Mutations in a nanobody against a Burkholderiales DUF3168 protein

The starting design was a 120-residue nanobody (VHH) that sat with all three CDRs against a DUF3168 domain-containing protein from Burkholderiales.

Target: MSIEPEIYSLLNTLAGGHVYPDATPDDPVFPCIVYQQVGGEAYEYLERKLPDHEHSRIQISVWAQTRDEVGPIARAARKAIIENTNFSSVETYGAPVWLYEEALGLYGSRQDFGIWLKIS

Starting design: EVQLVESGGGVVQPGGSLRLSCAASGFTFKNQILYWYRQAAGIERELIARIDTDGRATYVDSVKGRFTISRDNSENTMYLQMNSLRAEDTGLYYCAKPGSLSPYYPTLIWGQGTLVTVSS

A model of the two together, with the target as the first chain:
């Protein structure tokens, strides 16, 4: 099981389906969700065995034209990730961070998750 | 290809009026937030007005009550009605739309600009 297809499948009904890895297209439609792997712990050792779990740090960003749109989407995304039984465990790194991008006049949120996934 | 083409700039006396147009193509105009920016000599471009997909407008304080942003989705055109013009309104006026968004790197797509000169 790979982390990015699983994240997409959890989120693709939110934000009107405007859910993208890494960045939106050049003509974004709001609201939207961008997800990105921003890290993770690698437990591959010089031992000739791969671990049976993989750790990924996933960042979820929500962007919308109004603050009132951001909150429900961010909460639904957080709920979907935390409650997904296909993940062995999920770490959260505090509450979602609220954002305002002044250059674009957009409201957003950002939150990170540490996710343990069974490889086999 | 996305195109944003400004027109309507010119020379006007203080207290006068101008109406700028931004003709757009290459994207779904009605689904997009649109902006007017201006740039005086030696200064970075500044956002002056924003119009969302529902037609809600916001303005910086220096133009509130004098400038009106509007959009005509049937003509794929945005407008800026500028009244009570002052010498400090002189500058190059750009229309813009959001480009691709990543979690940390908002981008804008710009027109070529139209020059407004308010001669005192």
């Amino acid at each position: 099981m790979s982390i990015e297809p699983e994240i997409y499948s959890l989120l693709n009904t939110l934000a009107g389906g405007h859910v993208y890895p890494d960045a939106t297209p050049d003509d974004p439609v709001f609201p939207c969700i961008v997800y990105q792997q921003v890290g993770g712990e690698a437990y591959e050792y010089l031992e000739r065995k791969l671990p049976d779990h993989e750790h990924s740090r996933i960042q979820i960003s929500v962007w919308a034209q109004t603050r009132d749109e951001v909150g429900p989407i961010a909460r639904a995304a957080r709920k979907a990730i935390i409650e997904n039984t296909n993940f062995s465990s999920v770490e959260t790194y505090g509450a979602p961070v609220w954002l305002y991008e002044e250059a674009l006049g957009l409201y957003g949120s950002r939150q990170d998750f540490g996710i343990w996934l069974k490889i086999s | 290809e996305v195109q944003l083409v400004e027109s309507g700039g010119g020379v006007v006396q203080p207290g006068g009026s101008l109406r700028l147009s931004c003709a757009a193509s290459g994207f779904t105009f009605k689904n997009q937030i649109l902006y007017w920016y201006r740039q005086a000599a030696g200064i970075e471009r500044e956002l002056i007005a924003r119009i969302d997909t529902d037609g809600r407008a916001t303005y910086v304080d220096s133009v509130k009550g004098r400038f009106t942003i509007s959009r005509d989705n049937s003509e794929n055109t945005m407008y800026l009605q500028m009244n009570s013009l002052r010498a400090e309104d002189t500058g190059l006026y750009y229309c813009a739309k959001p480009g691709s968004l990543s979690p940390y790197y908002p981008t804008l797509i710009w027109g070529q600009g139209t020059l407004v000169t308010v001669s005192s």

Numbering runs sequentially along each chain, with no antibody scheme. CDR1 and the start of CDR3 met the target's T24 to F30 loop, and CDR2 held target Q65. The middle of CDR3 lay across the target's strands, while binder Y35, P106 and L108 gathered around the target's helical L104. All structures and changes in binding described here came from computation, not experiment. Each variant was compared with its parent, the best design up to that point.

P106→I replaced a CDR3 proline that rested against target E101 and L104. The variant's predicted binding paralleled the parent's. Isoleucine touched the same residues. Nearby, binder L101 and P103 gained packing while binder Y104 lost its hydrogen bond to target Q59, changes that may have offset each other. Proline was retained.

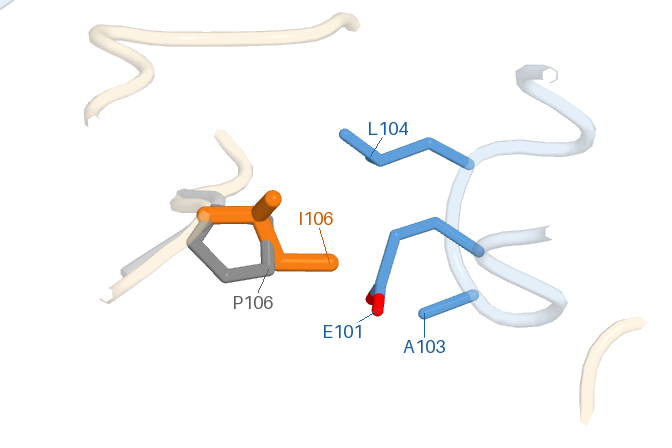
P106→I beside target E101, A103 and L104, with the old side chain gray, the new one orange and target residues blue. Here and below, any dashes link polar atoms that lie close in one sampled model; the text follows the consensus of the predictions, so the two can differ.

P103→I changed another CDR3 proline, which lay on V34 in a target strand. Computed binding was steady. Isoleucine packed against target Y35, Q36 and Q59, and its backbone hydrogen-bonded to target R110, but it left V34. This looked like an even trade, and the parent stayed the same.

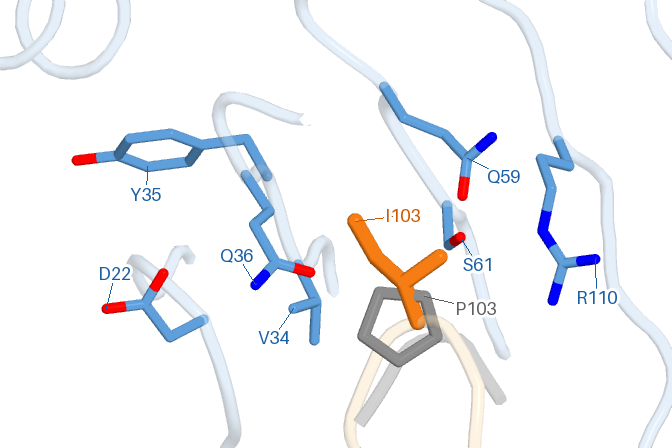
P103→I with target V34, Y35, Q36, Q59 and R110.

D52→N removed the charge from a CDR2 aspartate that only grazed target Q65. By the model's reckoning, the variant was a stronger binder than the parent. Asparagine packed against Q65, perhaps because a neutral amide sheds water more easily than a carboxylate of similar size. The mutation was carried forward.

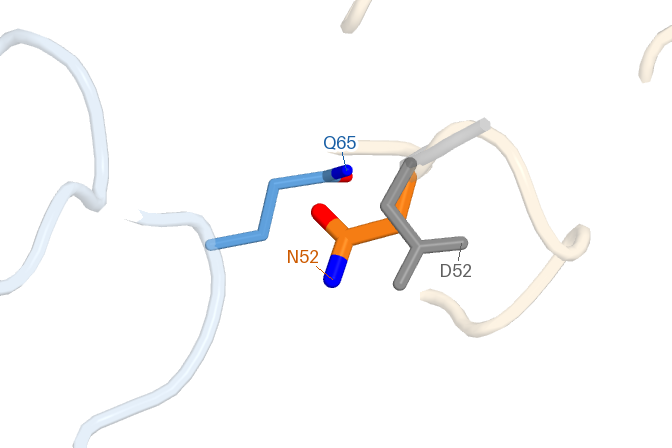
D52→N beside target Q65.

G99→N added a side chain to a CDR3 glycine that skimmed target T24, P25, D26 and P28. In the prediction, the change seemed to hurt badly. The variant could not be placed reliably on the target, leaving no contacts to interpret. Glycine may have allowed a close approach or a backbone bend that asparagine could not.

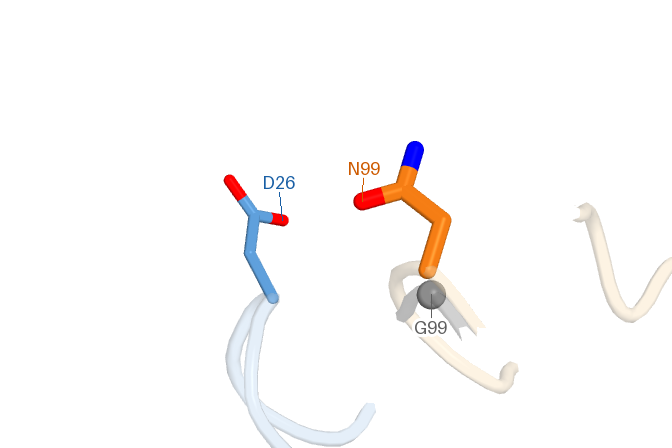
G99→N beside target D26.

G99→S put a smaller polar residue in place of the same glycine, alongside the target loop. With this mutation, the complex was expected to be less stable. Serine brushed the same target residues and found no hydrogen bond there. Binder L101 gained packing on target T24, apparently too little to repay the loss of glycine.

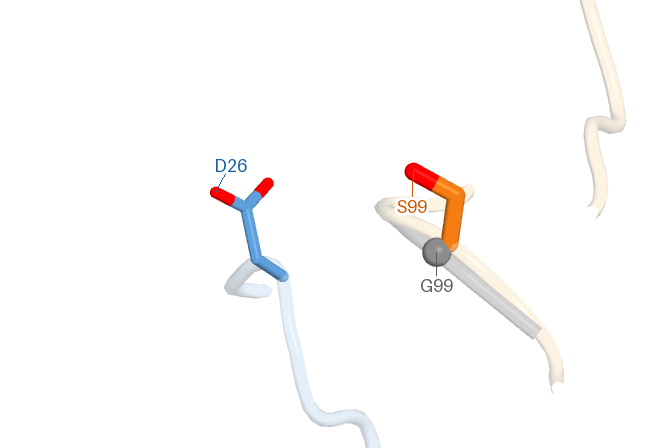
G99→S beside target D26.

G99→A added just a methyl group at that lightly touching position. In modelled binding, the variant underperformed the parent. Alanine remained in faint contact with target T24, D26 and P28. A penalty for so small a group suggested that the loop needed glycine's backbone freedom or its lack of bulk, and G99 stayed.

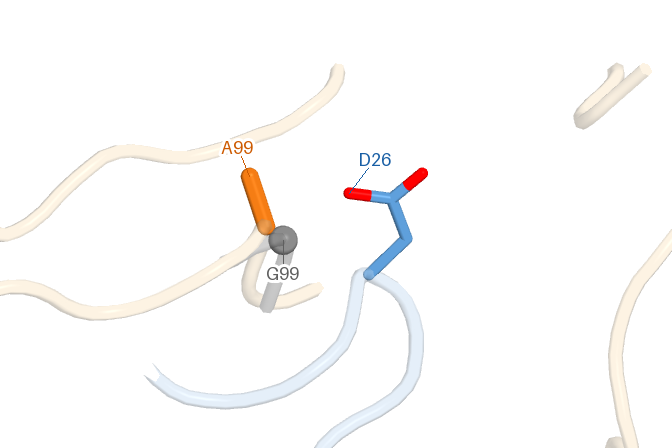
G99→A beside target D26.

I33→V shortened a CDR1 side chain that lay against target F30 and Q65. Predicted binding was lower, and the mutation was dropped. Valine still reached both residues, but with one carbon fewer it probably filled the space beside the aromatic ring less snugly.

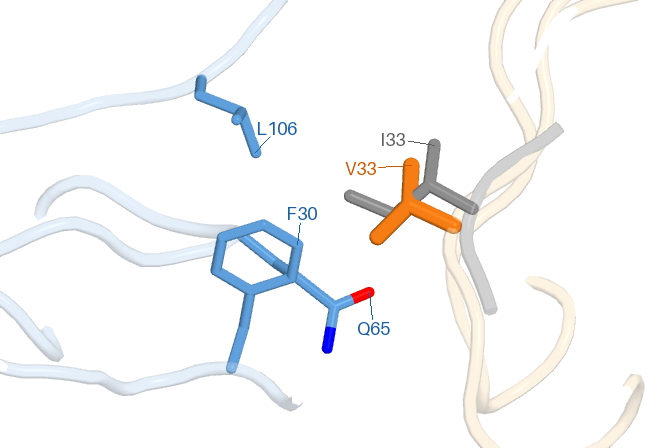
I33→V with target F30, Q65 and L106.

Q32→H replaced a CDR1 glutamine that hydrogen-bonded to target D27 and to the backbone of target P28. The model judged this variant a far weaker binder than the parent. No trustworthy bound arrangement emerged. A plausible reason was that the rigid imidazole ring could not reproduce the bonds of a flexible amide. Glutamine was kept.

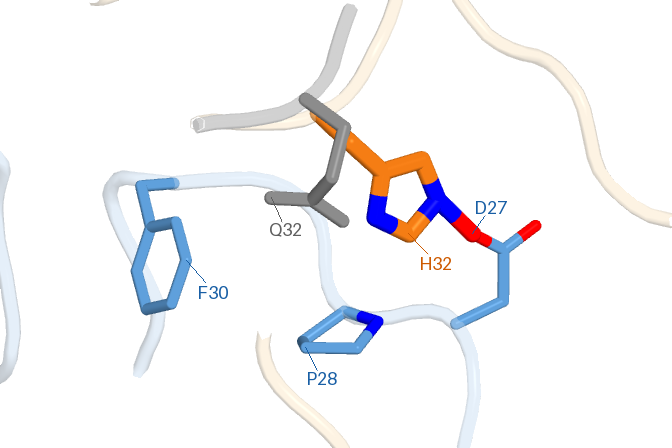
Q32→H with target D27, P28 and F30.

P98→T altered a proline near the start of CDR3 that packed against target F30. The change seemed to help predicted binding greatly, and the variant became the parent. Threonine kept the F30 contact, and the differences appeared elsewhere. Binder Q32 packed against target D27, framework L47 reached target A103, and binder R50 bonded to the backbone of target E102. Lost were binder Y37's hydrogen bond to target A103, binder N52's packing on target Q65 and binder K97's salt bridge with target D27. That exchange did not obviously explain so large a gain, though releasing proline's backbone constraint may have let the whole nanobody settle better.

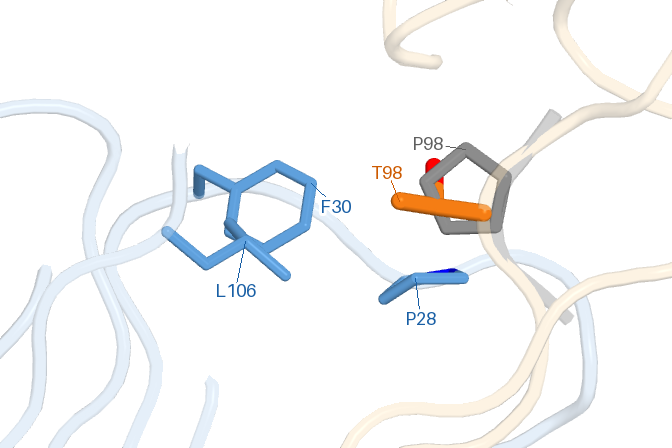
P98→T with target P28, F30 and L106.

Y104→L, made on the D52→N + P98→T parent, replaced a CDR3 tyrosine that leaned on target R110. With leucine in place, the complex was expected to be about as stable as before. Leucine also lay against R110, suggesting that this contact did not require an aromatic ring. The mutation was not adopted.

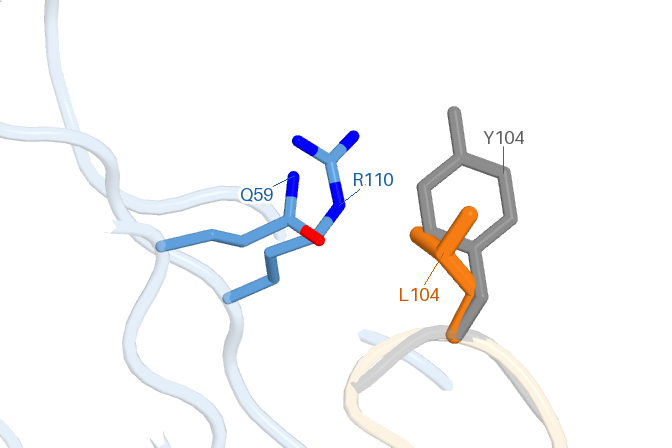
Y104→L with target Q59 and R110.

P103→I was tried again in this parent, where the proline touched target V34, Q36 and Q59 and made a backbone hydrogen bond to target S61. The variant outperformed the parent in predicted binding and was carried forward. Isoleucine preserved all those contacts and added packing on target Y35, I60 and R110. The same mutation had been neutral in the starting design, where it gave up V34. The intervening mutations had probably seated CDR3 so that a branched hydrophobic side chain could cover more of the strands without that sacrifice.

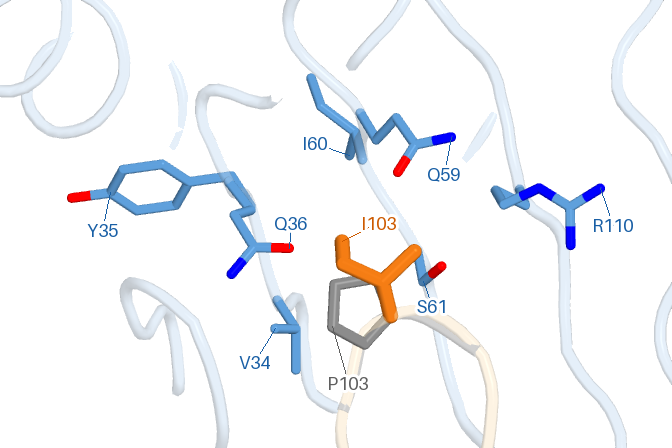
P103→I with target V34, Y35, Q36, Q59, I60, S61 and R110.

I33→D put a charge in CDR1 where isoleucine now contacted target F30, Q65 and L106. Computed binding was far lower. Aspartate only grazed target Q65 and L104. Binder Q32 also lost its packing on target D27, and binder R50 lost its bonds to the backbone of target E102 and A103. A short carboxylate was probably too costly to bury in this largely hydrophobic patch, and isoleucine stayed.

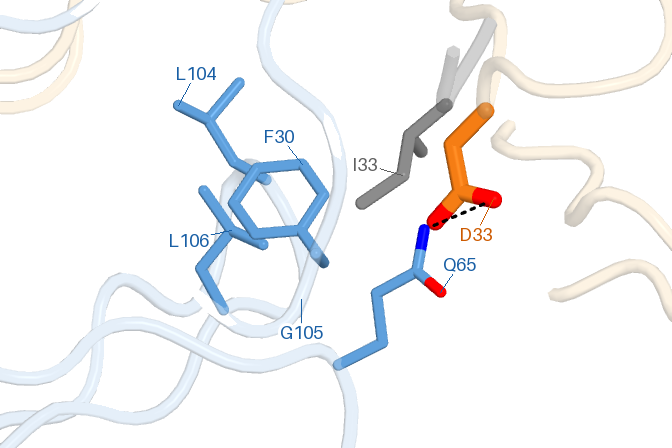
I33→D with target F30, Q65, L104 and L106.

Y35→Q replaced the binder's CDR1 tyrosine that both packed against target L104 and hydrogen-bonded to its backbone. By the model's estimate, the variant was a much weaker binder, and it was set aside. Glutamine made only glancing contact with target A103 and L104. Although it can form hydrogen bonds, it presumably lacked the reach and broad face of tyrosine.

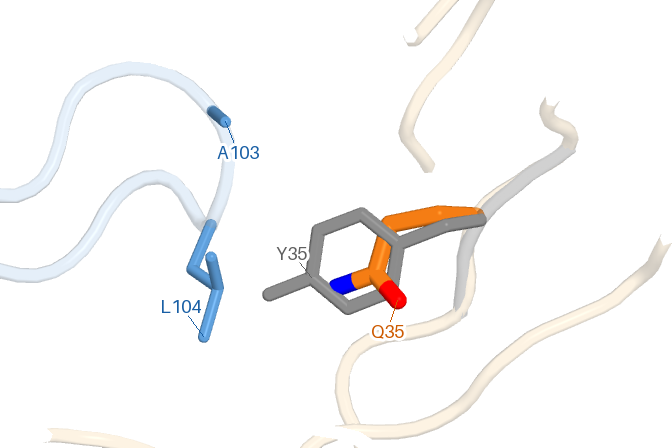
Y35→Q with target A103 and L104.

T53→N changed a CDR2 threonine that held target Q65 through packing and through backbone and side-chain hydrogen bonds. The change appeared to hurt modelled binding severely and was not kept. Asparagine scarcely met Q65, and packing was also lost between binder Q32 and target D27 and between binder I33 and target F30. Binder Y104 gained contact with target Q59. Threonine's hydroxyl, held close to the backbone, probably set a spacing on which CDR1 also depended.

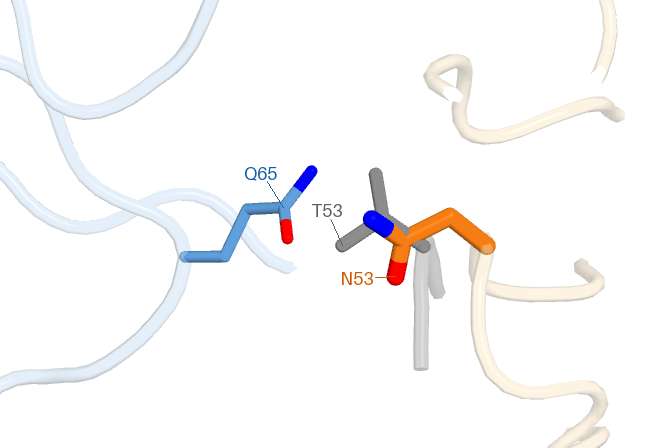
T53→N beside target Q65.

S100→T added a methyl group to a CDR3 serine that hydrogen-bonded to the backbone of target T24. With the mutation, the complex was predicted to be about as stable as before. Threonine lost that bond and lay loosely along target A23 to D26, so the bond probably contributed little. Serine was retained.

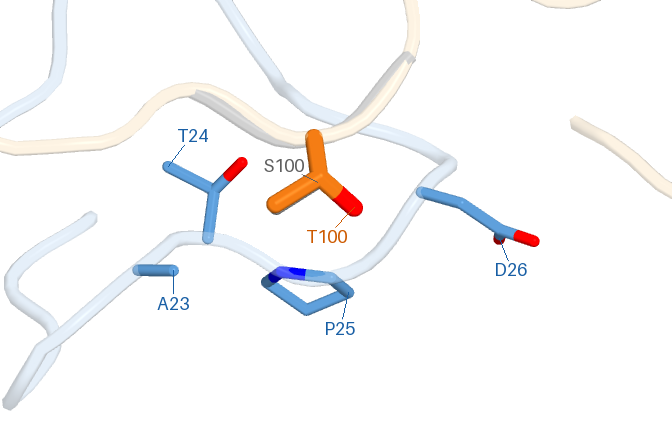
S100→T with target A23, T24, P25 and D26.

L101→I reshaped a CDR3 leucine that packed against target T24, F30 and W63 while its backbone hydrogen-bonded to T24. The variant's computed binding roughly matched the parent's. Isoleucine kept all of this and also touched target P28. The site seemed to accept either branching pattern, and the parent was unchanged.

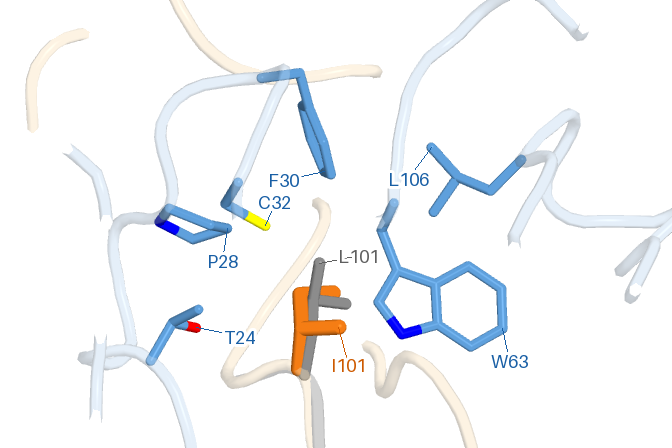
L101→I with target T24, P28, F30 and W63.

G99→K placed a long, positive side chain at the CDR3 glycine that skirted target D26 and its neighbours. Predicted binding was far lower. This was despite lysine packing and forming a salt bridge with D26, making a backbone bond to target D27, and binder K97 regaining its salt bridge. Binder T28 lost its bond to D27, binder Q32's bond shifted to the D27 backbone, and binder L47 left target A103. The charge pairing probably came at the price of a distorted fit, and glycine was kept.

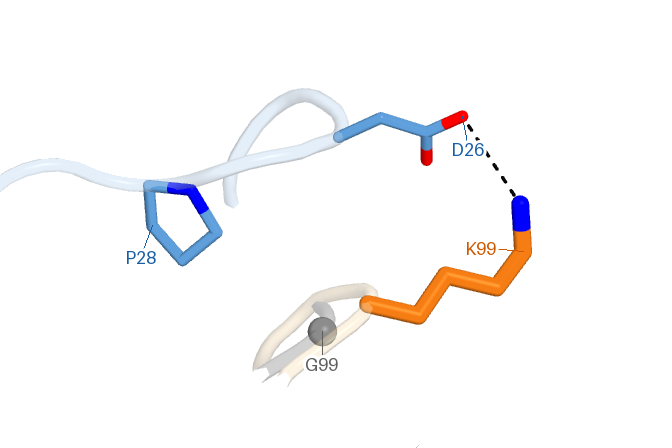
G99→K with target D26 and P28.

G99→I substituted a branched hydrophobic residue for the same glycine at the edge of the target loop. In the model, the change seemed to do great harm, and it was discarded. No dependable structure of the complex resulted. Small, polar, charged and hydrophobic replacements had all fared worse, which pointed to a constraint of shape more than of chemistry.

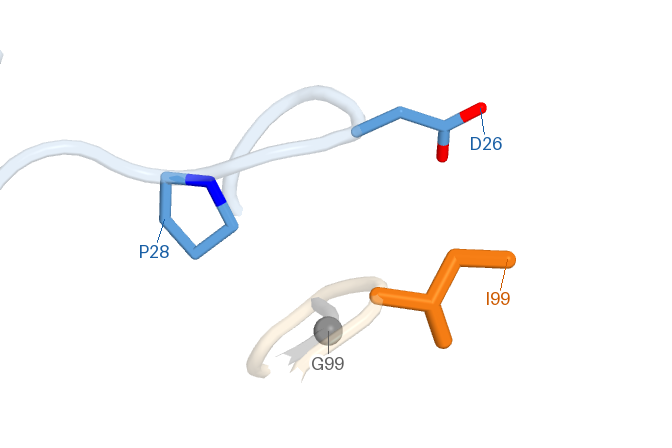
G99→I with target D26 and P28.

Y104→W enlarged the CDR3 aromatic that, in this parent, hydrogen-bonded to target Q59 and rested on target R110. By the model's reckoning, the variant was about as good a binder as the parent. Tryptophan kept the R110 packing without the Q59 bond, suggesting that the bond was dispensable. Tyrosine remained.

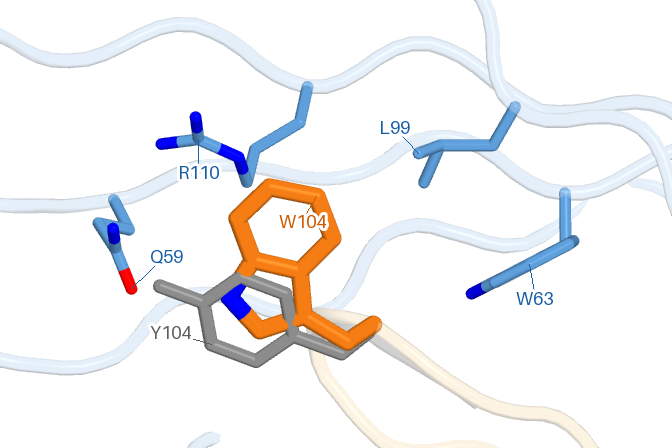
Y104→W with target Q59, W63, L99 and R110.

The best design overall was D52→N + P98→T + P103→I. It was predicted to bind far better than the starting design, and its interface was modelled with confidence.

Final design: EVQLVESGGGVVQPGGSLRLSCAASGFTFKNQILYWYRQAAGIERELIARINTDGRATYVDSVKGRFTISRDNSENTMYLQMNSLRAEDTGLYYCAKTGSLSIYYPTLIWGQGTLVTVSS

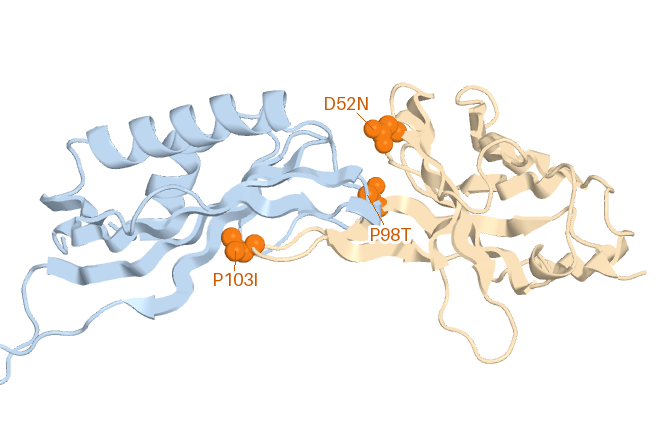
The final complex, with the target pale blue, the binder pale orange and the side chains from D52→N + P98→T + P103→I as orange spheres.

Taken together, the predictions favored a binder that held the target's T24 to F30 loop, Q65 and the helix at L104 while covering the strands with CDR3. The polar anchors on the binder were a glutamine at 32 for target D27 and P28, a threonine at 53 for target Q65, and a tyrosine at 35 for target L104. Around target F30, the preference was for isoleucine at binder position 33 and leucine or isoleucine at 101. Neutral asparagine was favored over aspartate at binder position 52, threonine over proline at 98 and, with those in place, isoleucine at 103 against the strands.

Binder positions 100, 104 and 106 tolerated the replacements tried without benefiting from them. The predictions argued against shortening or charging binder I33, against swapping the polar anchors for other residues merely because those could hydrogen-bond too, and against replacing binder G99, even where doing so created a salt bridge.